# Changes to a minibinder for an Asp23/Gls24 family protein

The target is an Asp23/Gls24 family envelope stress response protein from Herpetosiphonaceae.

Target sequence: MPQQQSIVRSVRSNRHTTTIDIGVIGQIVQSVSGSIEGIYETQLESAELVAEGRAENEPKSNEEPQTRFDERASIVLHLKLIPFINEALPPIVNALRKRVIESIQQYTELNVHAVHIHIAGLWYR

Starting binder: SRRRTEAFYVAAANSFVEGRIDAASSVEEVIDASRRYLRENGLSGLIIKDPDEERAAARQFLDVHRRGQ

Here is the predicted structure of the unmutated complex.
């Protein structure tokens, strides 16, 4: 049974690991969601590290010296969205995706590779 | 029933977000997309059985989303 989840990125040339608590990502998602009209609830379903295409055993000469993209982990988010029933979805979905990406990249060292939004239900009011 | 109507709306909404339908889609296209989504997700039992109710749900979905486009 997995008890806790952390996002870890190993940067080869710098030999450091970046760890972000999944709860921090969830708090950012909740804060953004609360600022968008038409959303009843948003939940963080998952956050997954995107492994850089660098093979774990890629023979590493200094072919790729310290590039900044090697120092930043990327994540993929899966969000469950429950909008109110009478709201048009494209503005809500677009605002949620854009602002979640912006906030995570502003407050963390992470790049957001993708935000997948699943409509998990509708709220009647 | 209300449970099937909600499932219809959720399926249509996800099809919309995924780009399978849009505000210009016909009632029939929304119905087809909603049924496909439910089948793909193992929820065929939630497909609306009454054709009149299914058409009404699709029209209501489109009425909302044509105003948002």
């Amino acid at each position: 049974m997995p008890q806790q989840q952390s996002i870890v990125r190993s940067v080869r040339s710098n030999r450091h690991t970046t760890t972000i608590d999944i709860g921090v990502i969830g708090q950012i998602v909740q804060s953004v969601s609360g600022s968008i009209e038409g959303i009843y609830e948003t939940q963080l379903e998952s956050a997954e590290l995107v492994a850089e295409g660098r093979a774990e055993n890629e023979p590493k000469s200094n072919e790729e010296p310290q590039t900044r993209f090697d120092e930043r982990a990327s994540i993929v988010l899966h969000l469950k969205l429950i909008p109110f029933i009478n709201e048009a979805l494209p503005p809500i979905v677009n605002a949620l995706r854009k602002r979640v990406i912006e906030s995570i990249q502003q407050y963390t060292e992470l790049n957001v590779h993708a935000v997948h939004i699943h409509i998990a239900g509708l709220w009647y009011r | 029933s209300r449970r099937r109507t909600e499932a219809f709306y959720v399926a249509a909404a996800n099809s919309f977000v995924e780009g399978r339908i849009d505000a210009a889609s016909s009632v029939e296209e929304v119905i087809d997309a909603s049924r496909r989504y439910l089948r793909e997700n193992g929820l065929s039992g939630l497909i609306i059985k009454d054709p009149d109710e299914e058409r009404a749900a699709a029209r209501q979905f489109l009425d909302v989303h044509r105003r948002g486009q």

Every structure here is modelled, and every statement about binding is a prediction from the modelled interface rather than a measurement.

1. With the starting binder as the baseline, N14→M in helix 1 and V64→Y in helix 3 together make predicted binding weaker. In the baseline, N14 hydrogen-bonds to target H118 and the backbone of target I119, and also rests against I119. Binder V64 lies against the target's loop residues N86 and E87. The variant cannot be placed reliably on the target. Lost hydrogen bonding at 14 or added bulk at 64 could be responsible, but their effects cannot be separated, and neither change is kept.

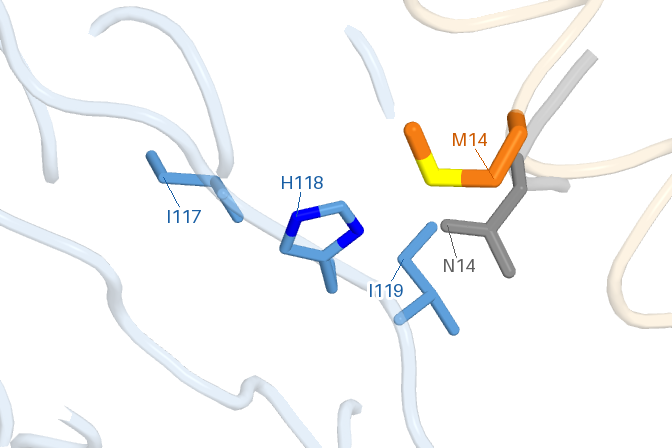
Binder change N14→M beside target I117, H118 and I119, with the old side chain in gray, the new one in orange and target residues in blue. Each close-up shows one of several predicted models, with close polar atoms joined by dashes; the text counts only contacts that most of the models share.

2. G68→A, in helix 3, leaves predicted binding about the same. Glycine makes no consistent contact with the target, whereas alanine reaches target A88. A methyl group buries very little surface, which may be why this new contact brings no clear benefit. The baseline keeps G68.

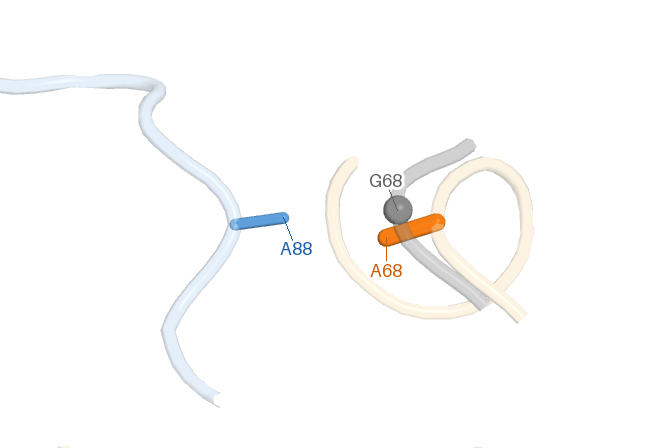
Binder change G68→A, shown with target A88.

3. Predicted binding is much stronger with E6→H in helix 1. Glutamate only grazes the target's loop residues G121, L122 and Y124. Histidine settles against all of them and forms a hydrogen bond to Y124. Its flat ring offers both a packing surface and polar nitrogens, a combination that seems to suit this loop better than a flexible, charged side chain. This variant becomes the baseline.

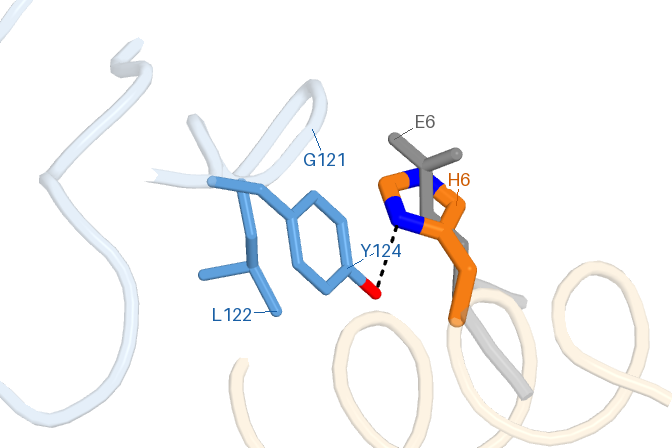
Binder change E6→H beside target G121, L122 and Y124.

4. V17→S, in helix 1, gives much weaker predicted binding. Valine sits against V93 in a target helix and I119 in a target strand. The serine variant has no dependable bound model, but a smaller, polar side chain would probably cover these hydrophobic residues poorly and leave its hydroxyl short of a partner. V17 stays.

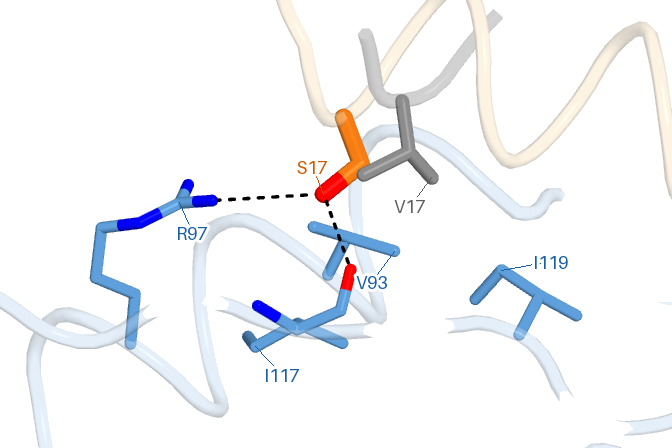
Binder change V17→S with target V93, R97, I117 and I119.

5. With A13→F in helix 1, predicted binding is much weaker. Alanine's methyl group lies directly against target I119, suggesting that the helix passes very close to the strand here. The phenylalanine variant finds no convincing placement. Although its ring is hydrophobic, it may simply be too large for the space, and A13 is retained.

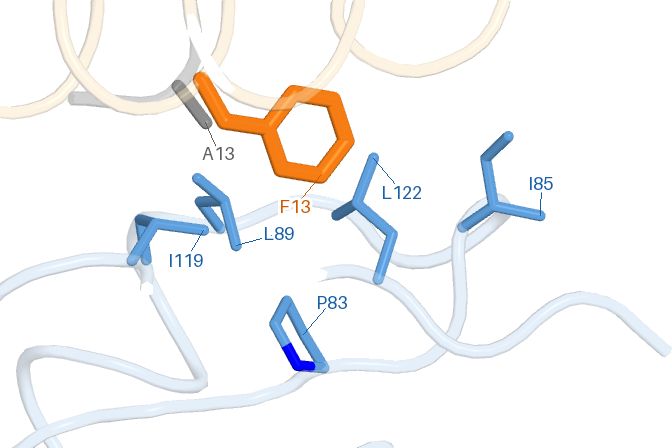
Binder change A13→F among target P83, I85, L89, I119 and L122.

6. The single change N14→L makes predicted binding much weaker. Leucine is close to asparagine in shape, but its side chain cannot form the hydrogen bonds to target H118 and the I119 backbone. Its own contacts are uncertain because the variant lacks a reliable pose. The result suggests that hydrophobic packing cannot stand in for the amide, so the baseline keeps N14.

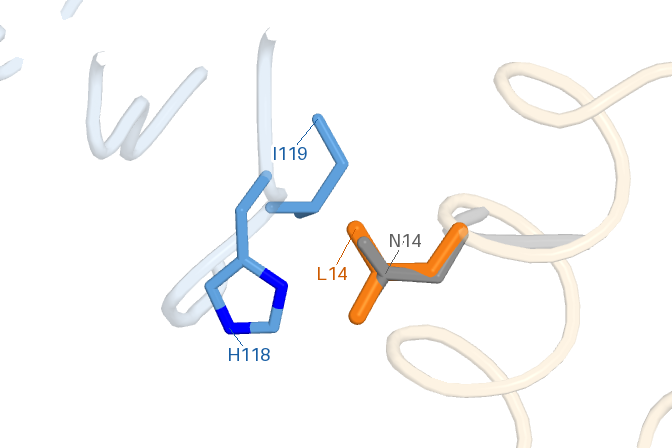
Binder change N14→L near target H118 and I119, with the variant superimposed on the baseline's pose.

7. H65→I, in helix 3, leads to weaker predicted binding. Histidine rests against target A88 and L89 and hydrogen-bonds to the L89 backbone. Isoleucine still meets L89 and reaches target P90, but gives up A88 and the hydrogen bond. The new nonpolar contact apparently fails to repay those losses, and H65 remains.

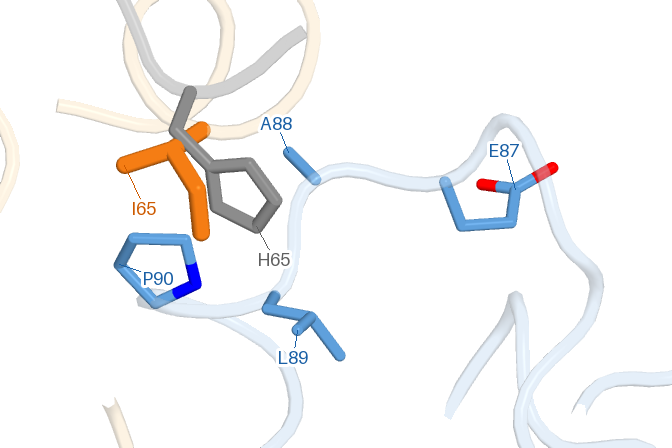
Binder change H65→I alongside target E87, A88, L89 and P90.

8. Predicted binding is weaker after H6→V. Valine maintains contact with target Y124, but loses histidine's hydrogen bond to it and the packing against target G121 and L122. Nearby, binder R2 now leans on Y124, evidently without making up the difference. A short, branched side chain seems unable to span this loop as the ring does. The baseline retains H6.

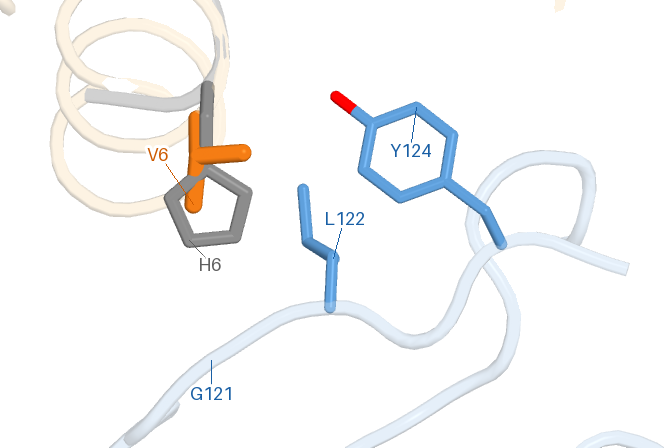
Binder change H6→V with target G121, L122 and Y124.

9. For V64→N, predicted binding is much weaker. Valine fits against target N86 and E87, while asparagine only brushes target I85 and N86. The effects spread: binder H6 and V10 lose their packing against target L122, and binder H65 loses its hydrogen bond to the target's L89 backbone. Valine may therefore help seat both helices, even though the residues it touches are polar. The change is dropped.

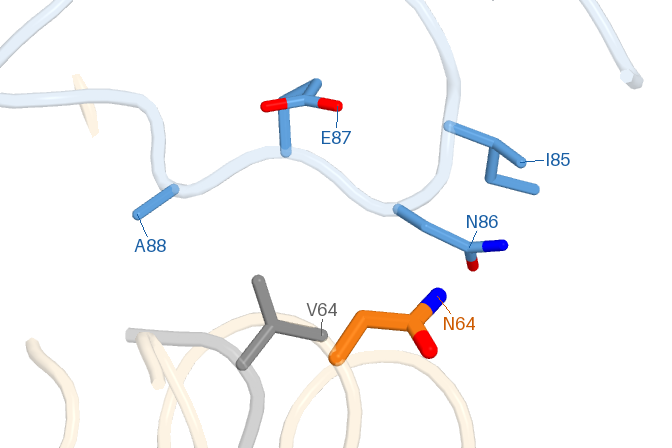
Binder change V64→N beside target I85, N86, E87 and A88.

10. Combining H6→M with Q69→Y, at the binder's C-terminus, yields weaker predicted binding. Methionine lies against target L122 and Y124 but lacks histidine's contact with G121 and its hydrogen bond to Y124. Tyrosine at 69 just skims target A88, where glutamine has no lasting contact. The losses at position 6 resemble those with valine and are a plausible cause, though this pair does not isolate them. Neither change carries forward.

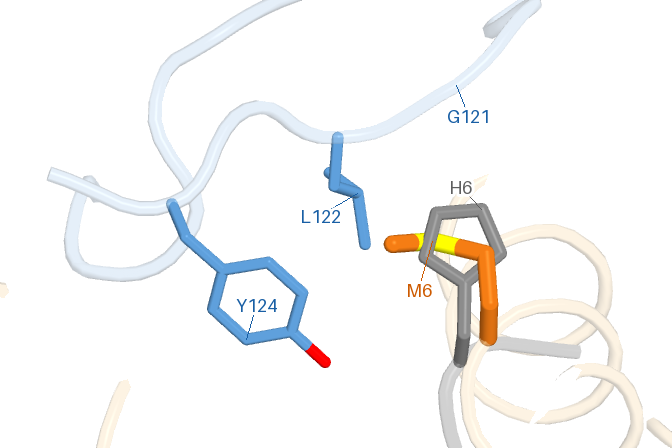
Binder change H6→M near target G121, L122 and Y124.

11. V17→A leaves predicted binding much weaker, and the variant has no trustworthy bound arrangement. Alanine is nonpolar and favors helices, but is probably too short to bridge target V93 and I119 as valine does. Taken with the serine result, this points to a need for hydrophobic volume at 17, beyond merely avoiding a polar group. Valine is kept.

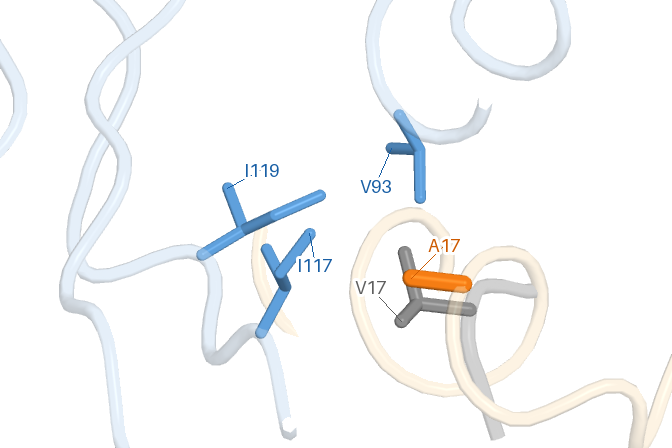
Binder change V17→A, shown with target V93, I117 and I119.

12. Much weaker predicted binding follows N14→E. Asparagine's amide can both donate and accept hydrogen bonds as it meets target H118 and the I119 backbone. Glutamate is longer, carries a negative charge and normally only accepts them. With no reliable model of the new contacts, a mismatch in reach or bonding chemistry remains an inference. The baseline is unchanged.

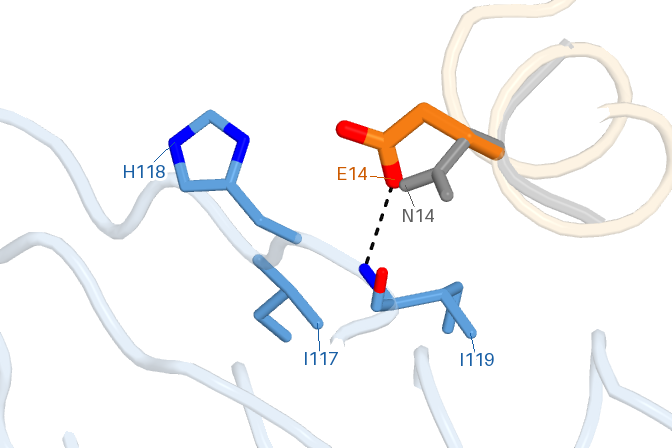
Binder change N14→E next to target I117, H118 and I119.

13. With Q60→R in helix 3, predicted binding is essentially unchanged. Neither side chain holds a steady contact with the target. Elsewhere, binder N14 loses its hydrogen bond to target H118 at no evident cost, hinting that its interactions with target I119 matter more. Q60 stays in the baseline.

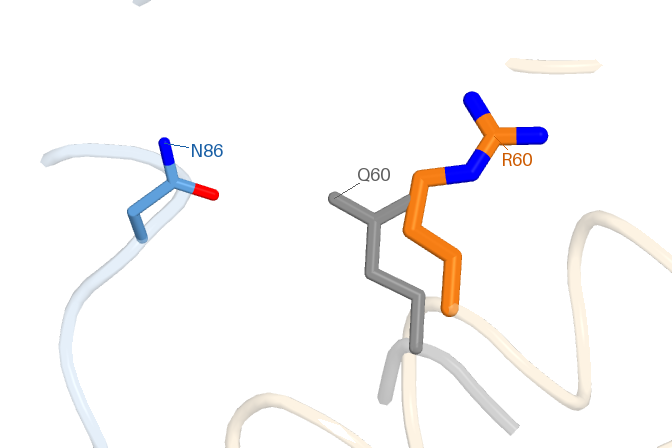
Binder change Q60→R, shown with target N86.

14. A13→R makes predicted binding much weaker. A long, charged side chain replaces the methyl group that touches target I119, and the variant cannot be positioned with confidence. Arginine and phenylalanine differ greatly in chemistry but are both large, so crowding is the simplest explanation for the two results. Burying a charge could add to the cost here. The baseline keeps alanine.

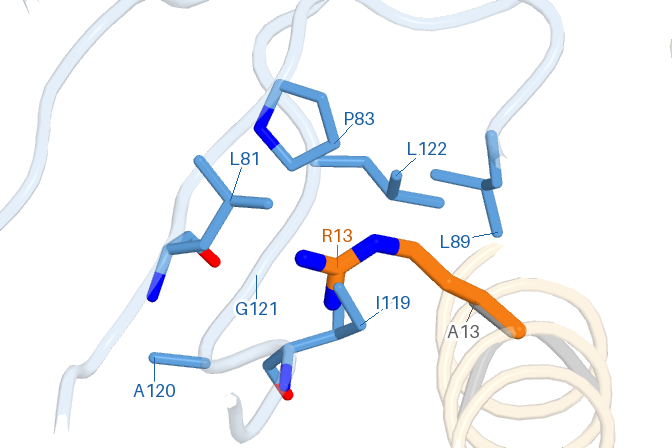
Binder change A13→R, overlaid on the baseline's pose, among target L81, P83, L89, I119, A120, G121 and L122.

15. F16→L, in helix 1, makes predicted binding much stronger. Phenylalanine rests on target P90, whereas leucine contacts both P90 and its helical neighbor L89. The smaller, branched side chain appears to follow this nonpolar surface better than a rigid ring, illustrating how shape can count for more than size. This variant, carrying H6 and L16, becomes the baseline.

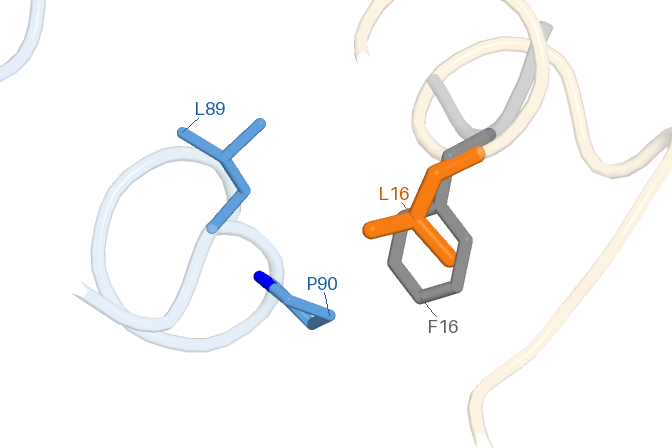
Binder change F16→L beside target L89 and P90.

16. When N14→Q is paired with L16→E, predicted binding is much weaker. In the current baseline, N14 touches target I119 and hydrogen-bonds to its backbone, while L16 covers target L89 and P90. No reliable complex emerges for the variant. Glutamine's extra carbon may misplace the amide, and glutamate would bring a charge to a nonpolar patch. Either or both could account for the result, and neither is adopted.

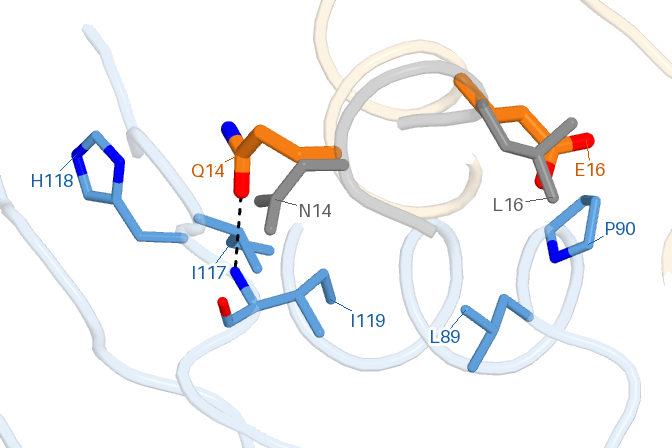
Binder changes N14→Q and L16→E with target L89, P90, I117, H118 and I119.

17. R2→I and L16→M, both in helix 1, together leave predicted binding about level. Position 2 makes no persistent target contact before or after. Methionine keeps the contact with target P90 but not leucine's contact with L89. A flexible, nonpolar side chain thus seems tolerable at 16, and touching L89 may not fully explain leucine's advantage over phenylalanine, although R2→I could be masking a loss. The baseline retains R2 and L16.

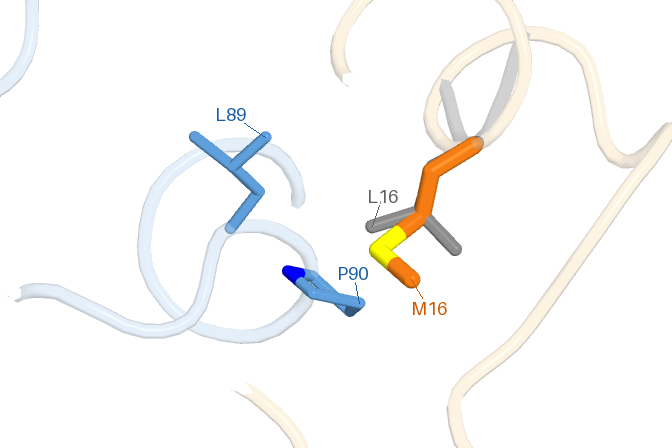
Binder change L16→M near target L89 and P90.

18. Y9→L in helix 1, together with L43→Q in a binder loop, gives stronger predicted binding. Tyrosine lies against target I85 and L122, which leucine touches only lightly, and neither residue at 43 engages the target consistently. These contacts do not explain the gain, and it cannot be assigned to either change alone. Both are carried forward.

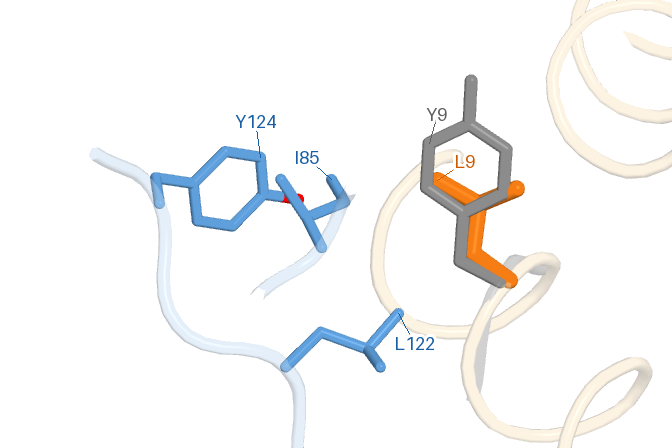
Binder change Y9→L with target I85, L122 and Y124.

The best design overall combines E6→H, Y9→L, F16→L and L43→Q. Its predicted binding is much stronger than that of the starting binder, and its interface is modelled with confidence.

Final binder: SRRRTHAFLVAAANSLVEGRIDAASSVEEVIDASRRYLRENGQSGLIIKDPDEERAAARQFLDVHRRGQ

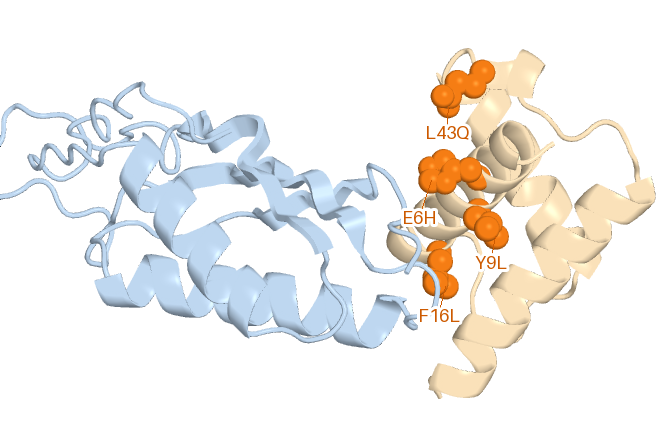
The whole final complex, with the target in pale blue, the binder in pale orange and the changed binder side chains H6, L9, L16 and Q43 as orange spheres.

For this target, the predictions favor closely fitted nonpolar side chains supported by well-placed hydrogen bonds. Binder helix 1 carries much of the interface. Histidine is preferred at 6, where it covers target G121, L122 and Y124 and hydrogen-bonds to Y124. Binder V10 also lies against G121 and L122, though no alternative is tested there. Around target I119, the favored binder residues are a small alanine at 13, an asparagine at 14 that bonds to the strand's backbone, and a valine at 17 large enough to reach target V93 as well. At 16, leucine suits the target's L89 and P90 better than phenylalanine, and methionine may serve too.

On binder helix 3, the predictions favor valine at 64 against target N86 and E87, and histidine at 65 bonding to the target's L89 backbone. Binder L9 and Q43 are supported only as a pair, while the changes tried at 60 and 68 make little difference. The changes to avoid, judging by the predictions, are those that add bulk at 13, replace the asparagine at 14, shrink 17, put a polar amide at 64, or trade the histidine at 6 or 65 for a nonpolar side chain.